# A nanobody against a Hirsutella rhossiliensis chromodomain protein

The starting nanobody covered an aromatic patch, an adjoining strand with its polar neighbors, and an acidic helix on a chromo domain-containing protein from Hirsutella rhossiliensis. All structures here were modeled, so every effect on binding is a prediction rather than a measurement.

Target sequence: MQGEKLWAIEAILDSKRTKQKGFQYHILWRGFDLEQATWEPLQNVVNAHIAIRDFEKHSKNKPRPTKQEVQNARLQAQQDVEESEAME

Starting nanobody: QVQLQESGGGLVQPGGSLRLSCAASGRIRDSDYLSWFRQAPGKEREFVAVAGWASDMKFYADSVQGRFTVSRDDAKNTVYLQMNSLKPEDTAVYYCAIERGGGYRIRPDYWGQGTQVTVSA

Modelled complex:
């Protein structure tokens, strides 16, 4: 695909919650080195169900998003998709 | 919807510098990634750089690493591409794009119109 770069999640490496940015996952991108992993807001990765399941299985003592945080992230992601698809 | 307008292109000598701007009209979300692409005549559009809005992502194509820098001004809803040590092979139309959407893939959803950069003696 010309002019496109695909950013696929390889794995979730870590999680944190901070006062300034809320809940974030540390994301390893497919084809990138560990040093290039980035901290992503929950909304960007909330639907990466397999990666989330795998992280939670192997990282029992790390923060998890609350049900409200997940719901808010999914609602915002749905609104973004609907706005993007509403081309009139 | 978001509209994007690039500016700051022009003619510059090899070794020179330009700063491109990408102004967005409409809301940029925390989930958005702002990226730069370029297309030279007769070639495919290629990735140049990406910066996340809330994400700390900042990646560059190998061909521009160390010479180009992305930055932003949140108050102006604007992203910049600082291009230093320009070479003739940097000659292209430069496009900004917003990559929006949830999940594990990020693809450009909105494109600007482009701004021409010409690097020539």
């Amino acid at each position: 695909m010309q002019g496109e770069k695909l950013w696929a999640i390889e794995a979730i490496l870590d999680s944190k919650r901070t006062k300034q940015k809320g809940f974030q996952y540390h994301i390893l991108w497919r084809g990138f080195d560990l040093e290039q992993a980035t901290w992503e807001p929950l909304q960007n990765v909330v639907n990466a169900h397999i990666a989330i399941r795998d992280f939670e299985k192997h990282s029992k003592n790390k923060p998890r998003p609350t049900k409200q945080e997940v719901q808010n992230a999914r609602l915002q992601a749905q609104q973004d998709v609907e706005e993007s698809e509403a081309m009139e | 919807q978001v509209q994007l307008q690039e500016s700051g292109g022009g003619l510059v000598q090899p070794g020179g510098s330009l700063r491109l701007s990408c102004a967005a009209s409409g809301r940029i979300r925390d989930s958005d990634y702002l990226s730069w692409f370029r297309q030279a005549p007769g070639k495919e559009r290629e990735f140049v750089a990406v910066a996340g809005w809330a994400s700390d992502m900042k990646f560059y194509a190998d061909s521009v690493q160390g010479r180009f820098t992305v930055s932003r001004d949140d108050a102006k809803n604007t992203v910049y591409l600082q291009m230093n040590s320009l070479k003739p092979e940097d000659t292209a139309v430069y496009y900004c794009a917003i990559e929006r959407g949830g999940g594990y893939r990020i693809r450009p959803d909105y494109w600007g119109q482009g701004t021409q950069v010409t690097v020539s003696a």

Residues are numbered sequentially along each chain, without an antibody numbering scheme. All mutations were in the nanobody, and each mutant was built on and compared with the baseline, the best design up to that point.

## The three loops and the aromatic patch

The first mutant put serine in place of Ala54, which lay against target Pro41. In CDR3 it had tyrosine in place of Arg105, asparagine in place of Ile106 and leucine in place of Arg107, residues that touched target Leu6, Trp7 and Glu4, respectively. Predicted binding was greatly reduced. No reliable pose emerged; losing the Arg107 salt bridge to Glu4 may have contributed, but the mutations could not be separated.

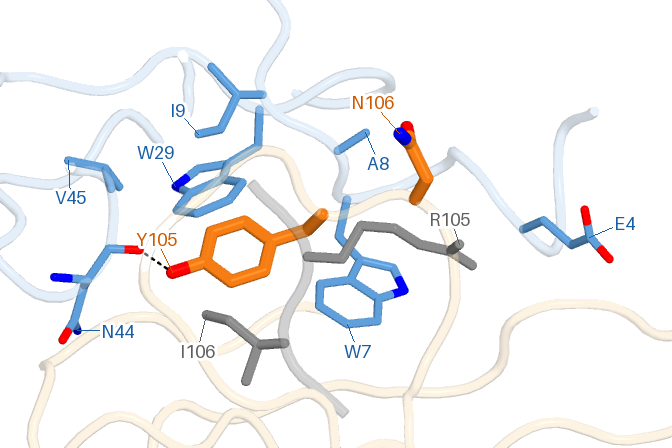
Tyrosine in place of Arg105 and asparagine in place of Ile106 near target Trp7 and Trp29, with old side chains gray, new ones orange and target residues blue. These views use one predicted model apiece and draw its polar contacts as dashes; the discussion ignores those that don't recur across predictions.

Next came serine in place of Arg27, asparagine in place of Arg29, methionine in place of Asp56 and glutamine in place of Glu99. Arg27 had no stable contact, Arg29 formed salt bridges with target Asp80 and Glu83, and Asp56 and Glu99 hydrogen-bonded to target Trp39 and Trp7, respectively. Predicted binding fell sharply, and placement was uncertain. Removing charged anchors from both helix and strand was a plausible cause.

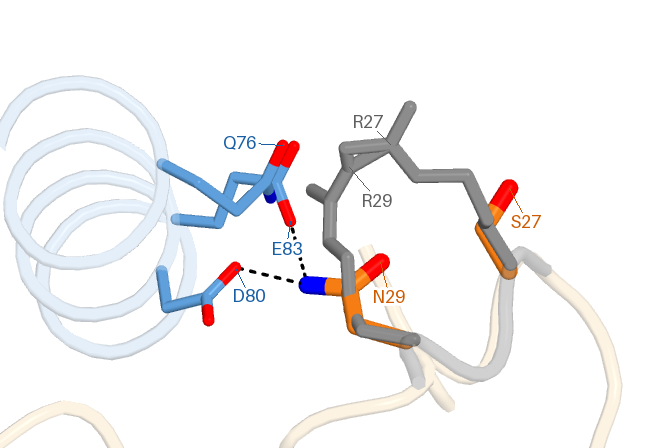
Asparagine in place of Arg29 and serine in place of Arg27, with target Gln76, Asp80 and Glu83.

Tryptophan in place of Phe59, which sat against target Trp7, Trp29 and Phe32, was paired with asparagine in place of Ile106, a neighbor of Trp7. Predicted binding improved, and this mutant became the baseline. Both new residues kept the same partners, while binder Tyr104 gained target Trp29 and binder Val50 lost Trp7. The larger indole may have filled the aromatic patch better, though neither mutation was tested alone.

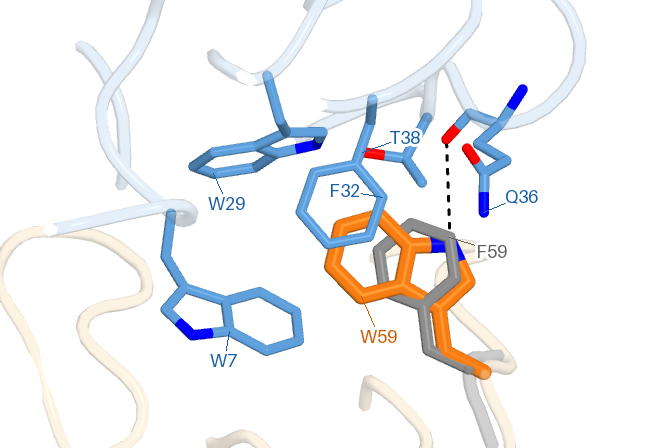
Tryptophan in place of Phe59 among target Trp7, Trp29 and Phe32.

## The strand and its polar neighbors

Another mutant carried threonine in place of Ser55, a hydrogen-bond partner of target Glu40, and leucine in place of Gly102, which grazed target Gln43 and Asn44. The result was a large reduction in predicted binding. The model gave no dependable pose; added bulk at either site might have caused crowding.

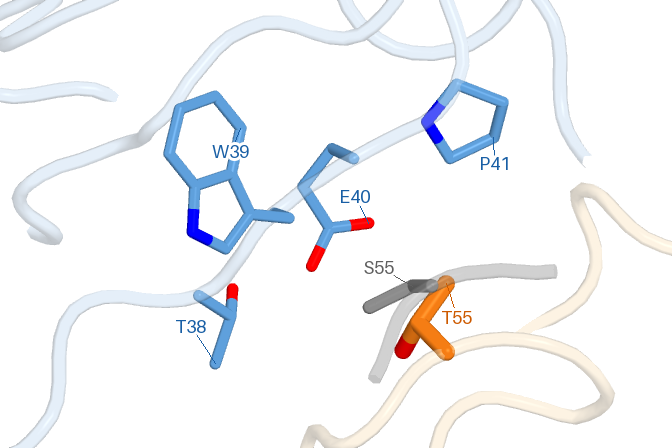
Threonine in place of Ser55 beside target Trp39, Glu40 and Pro41.

In CDR1, glutamine in place of Arg27, which lacked a steady partner, accompanied alanine in place of Ser31, which touched target Gln43 and made a backbone hydrogen bond to Asn44. Predicted binding dropped steeply. Ala31 still met Gln43, but the pose shifted, the Asn44 bond disappeared and binder Tyr104 left the target tryptophans. The serine hydroxyl may have helped seat the loop on this polar surface.

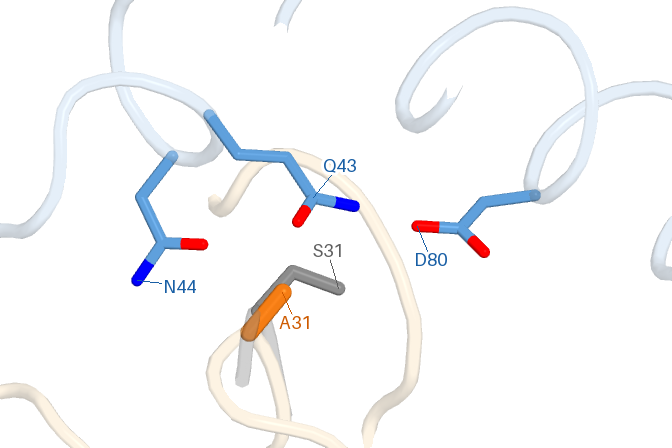
Alanine in place of Ser31 near target Gln43, Asn44 and Asp80.

Lysine in place of Ala54 was then combined with tyrosine in place of Asp56. Ala54 touched target Pro41 and bonded through its backbone to Lys21; Asp56 lay along target Thr38 and Trp39, hydrogen-bonding to the latter's backbone. Predicted binding was much reduced, with no trustworthy pose. Lysine could have been repelled by Lys21, and tyrosine was probably a poor substitute for a compact carboxylate against the strand.

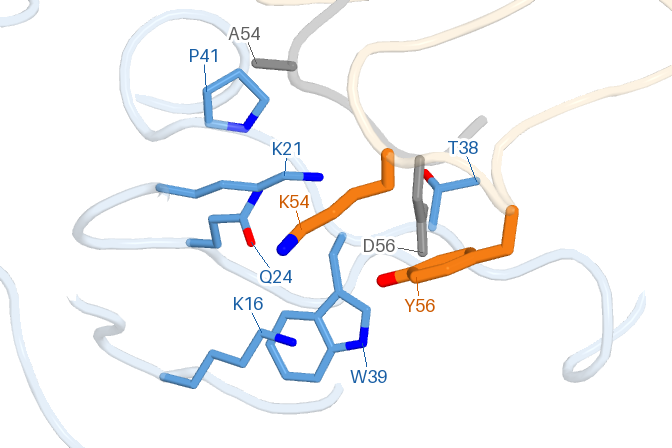
Tyrosine in place of Asp56 and lysine in place of Ala54, overlaid on the baseline pose near target Lys21, Trp39 and Pro41.

The following mutant had aspartate in place of Arg29, the partner of target Asp80 and Glu83, and asparagine in place of Ser55, the partner of target Glu40. It suffered a large loss of predicted binding and could not be placed reliably. Charge reversal opposite two acids was the likeliest explanation, although asparagine could also have disturbed the Glu40 bond.

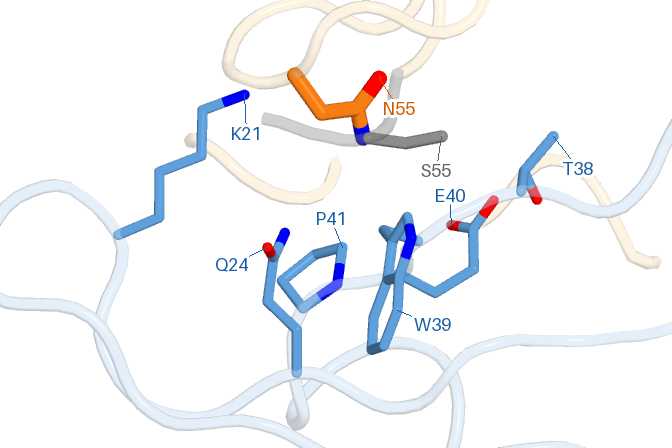
Asparagine in place of Ser55, overlaid on the baseline pose beside target Trp39, Glu40 and Pro41.

## Where the strand meets the aromatic patch

Glycine in place of Ala54, by target Lys21 and Pro41, came with phenylalanine in place of Trp59, by target Trp7, Trp29 and Phe32. Predicted binding was strongly reduced. In a shifted pose, Gly54 only brushed Pro41, Phe59 traded Trp7 for Gln36, and binder Asp56 lost its backbone pairing with target Trp39. Two smaller side chains may have let CDR2 slip.

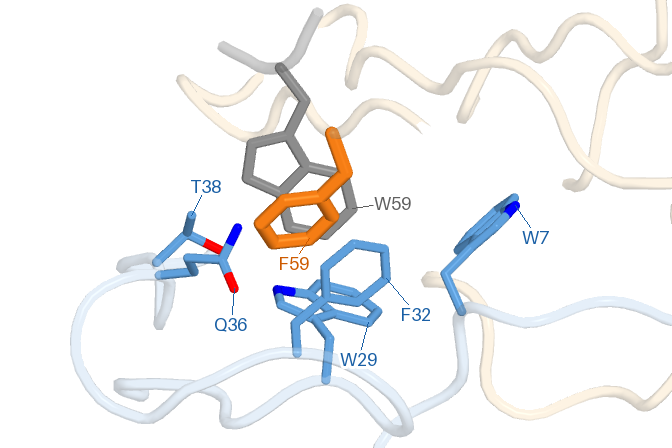
Phenylalanine in place of Trp59 with target Trp7, Trp29, Phe32 and Gln36.

Alanine in place of Tyr33 removed a side chain hydrogen-bonded to target Glu40 and Asn44, while phenylalanine in place of Tyr104 altered a ring resting on target Trp7 and Trp29. Predicted binding declined greatly, and the pose was unresolved. Truncating Tyr33 seemed the likelier cause, since it sacrificed both packing and polar bonds.

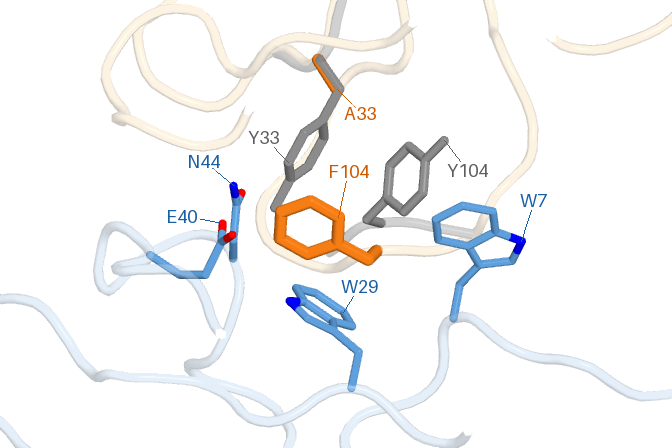
Phenylalanine in place of Tyr104 and alanine in place of Tyr33, overlaid on the baseline pose with target Trp7, Trp29, Glu40 and Asn44.

Leucine in place of Met57, which contacted target Trp29 and Thr38, was tried with glycine in place of Arg107, by then without a stable partner. Here too predicted binding was far weaker, with no credible pose. Branched leucine may have fitted less well than flexible methionine, or glycine may have loosened CDR3.

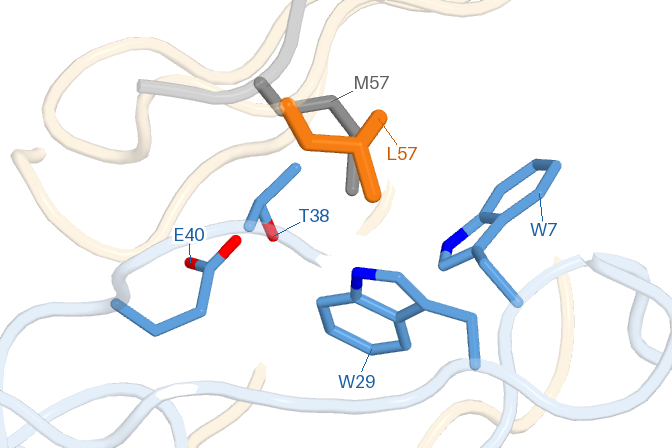
Leucine in place of Met57 near target Trp7, Trp29 and Thr38.

Serine in place of Ala54, beside target Lys21 and Pro41, was next paired with phenylalanine in place of Trp59 in the aromatic patch. Predicted binding was heavily reduced. The pose moved, Ser54 held no steady contact, Phe59 again exchanged target Trp7 for Gln36, and binder Asp56 lost its backbone pairing. The resemblance to the glycine mutant pointed toward their shared phenylalanine.

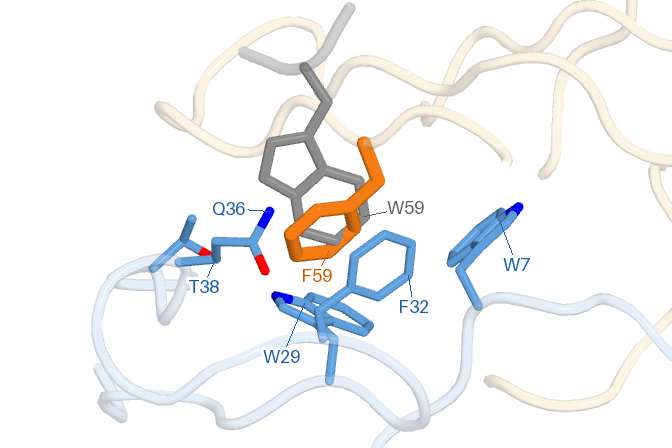
Phenylalanine in place of Trp59, shown with target Trp7, Trp29, Gln36 and Thr38.

Serine in place of Ala54, at that same Lys21 and Pro41 site, was also combined with lysine in place of Tyr104, which lay on target Trp7 and Trp29. This time predicted binding improved, and both mutations entered the baseline. Ser54 preserved alanine's contacts and Lys104 made no lasting ones, while binder Val50 and Met57 gained Trp7 and Asn106 lost it. The contacts did not clearly explain the improvement, but serine was evidently tolerated alongside Trp59.

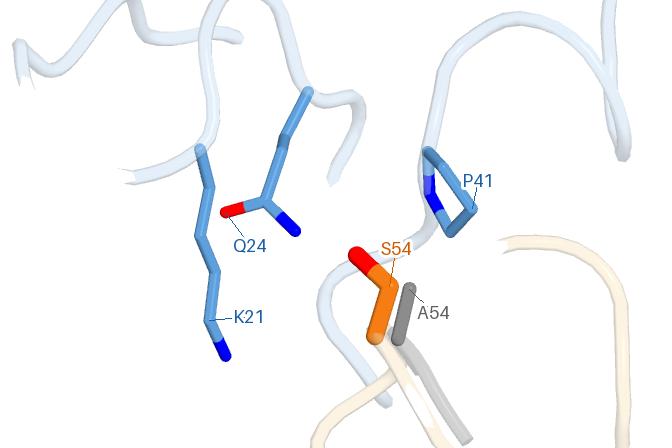
Serine in place of Ala54 beside target Lys21, Gln24 and Pro41.

## The acidic helix and the aromatic patch

One mutant combined glutamine in place of Ser35, glycine in place of Glu99, tyrosine in place of Gly103 and serine in place of Asp109. Ser35 had no regular contact, Glu99 and Gly103 grazed target Trp7, and Asp109 hydrogen-bonded to target Ser84. Predicted binding improved, and all four were carried forward. Tyr103 lay across target Asp80, Val81 and Ser84, Gln35 reached Trp7, Ser109 stayed against Ser84, and Gly99 had no steady partner. Broader helix coverage and fewer negative charges near an acidic surface may both have helped.

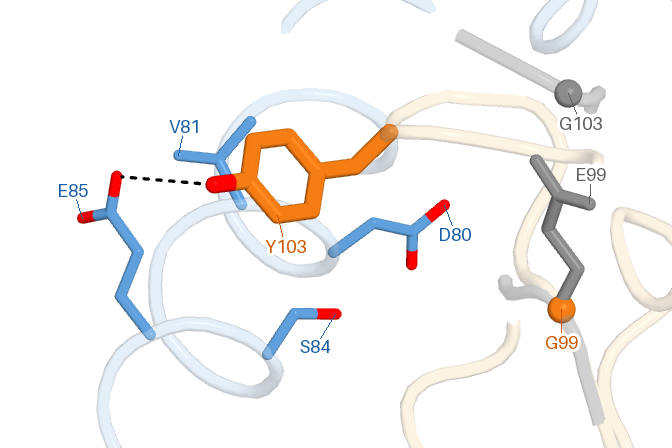
Tyrosine in place of Gly103 and glycine in place of Glu99, with the earlier binder overlaid on the new pose near target Asp80, Val81 and Ser84.

Two reversions followed: phenylalanine in place of Trp59, on the three target aromatics, and aspartate in place of Ser109, against target Ser84. Predicted binding was reduced. Asp109 hydrogen-bonded to Ser84 and touched Met87, but Phe59 once more left Trp7 for Gln36. The starting Phe59 had reached Trp7, so the smaller ring seemed to hold that contact less dependably; the restored negative charge may also have mattered.

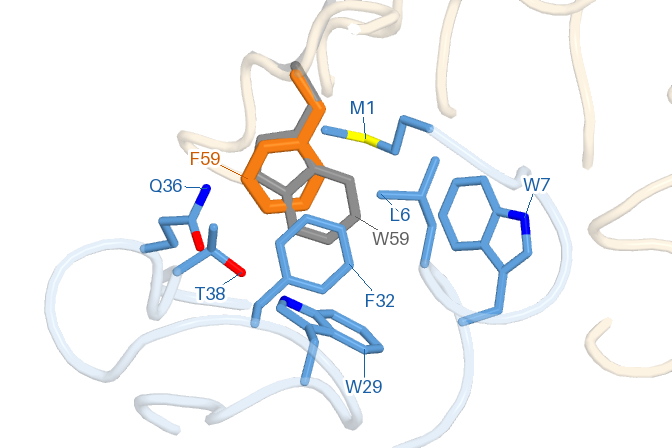
Phenylalanine in place of Trp59 amid target Leu6, Trp7, Trp29 and Phe32.

Methionine in place of Asp30, which skimmed target Pro41 and Gln43, was joined by arginine in place of Trp59 in the aromatic patch. A large drop in predicted binding followed. Met30 touched target Lys21, and Arg59 kept Phe32 and bonded to the Gln36 backbone but lost both target tryptophans. The new contacts apparently could not replace the indole's broad packing.

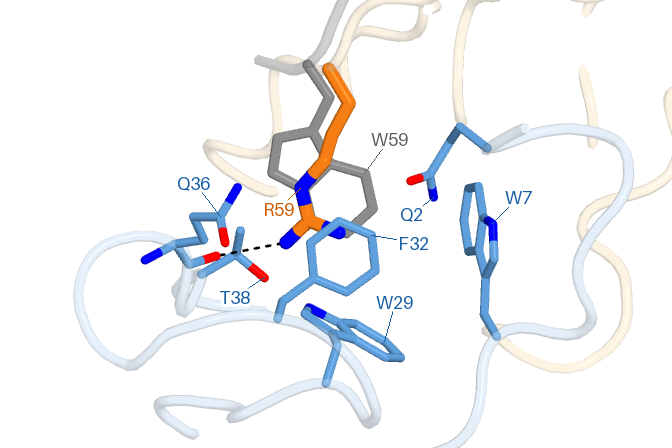
Arginine in place of Trp59 with target Trp7, Trp29, Phe32 and Gln36.

A further mutant had aspartate in place of Tyr33, lysine in place of Arg105, and phenylalanine in place of both Tyr103 and Tyr110. Tyr33 bonded to target Glu40 and Asn44, and Arg105 lay on target Trp7 and Trp29 while bonding to the backbone of Trp7 and Asn44. On the target helix, Tyr103 covered Asp80, Val81 and Ser84, and Tyr110 bonded to Glu83. Predicted binding was severely reduced, without a convincing pose. An acid facing Glu40 and the loss of several hydrogen-bond donors were plausible causes.

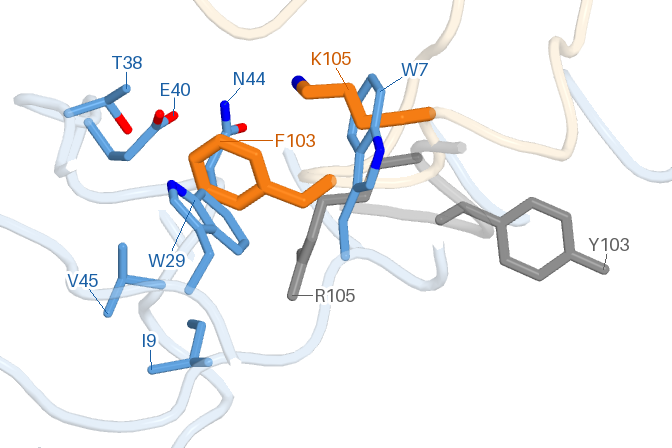
Phenylalanine in place of Tyr103 and lysine in place of Arg105, overlaid on the baseline pose with target Trp7, Trp29 and Asn44.

## The whole interface

The best design was the last baseline, carrying Gln35, Ser54, Trp59, Gly99, Tyr103, Lys104, Asn106 and Ser109. Its predicted binding was greatly improved over the start, and its interface was modeled with confidence.

Final nanobody: QVQLQESGGGLVQPGGSLRLSCAASGRIRDSDYLQWFRQAPGKEREFVAVAGWSSDMKWYADSVQGRFTVSRDDAKNTVYLQMNSLKPEDTAVYYCAIGRGGYKRNRPSYWGQGTQVTVSA

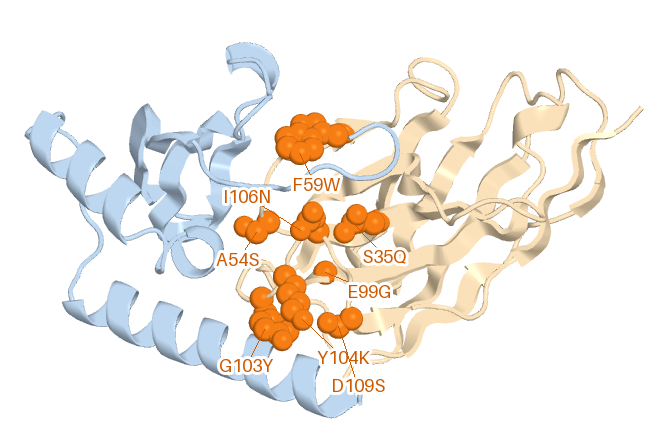
The final complex, with the target pale blue, the binder pale orange and side chains that differ from the start as orange spheres.

Because mutations always came in groups, preferences at single positions remained inferences. On the target's Trp7, Trp29 and Phe32 patch, the predictions favored a large aromatic, binder Trp59, supported by Met57, Arg105 and Gln35. Along the target's Thr38 to Asn44 stretch, they favored a small residue at binder position 54 and hydrogen bonding from Ser55, Asp56, Tyr33 and Ser31. The acidic helix was best matched by binder Arg29 and Arg100 for charge, Tyr103 for packing and Tyr110 for a bond to target Glu83. The predictions argued against acids at binder positions 29 and 33, bulky replacements at 54 to 56, and phenylalanine or arginine in place of Trp59.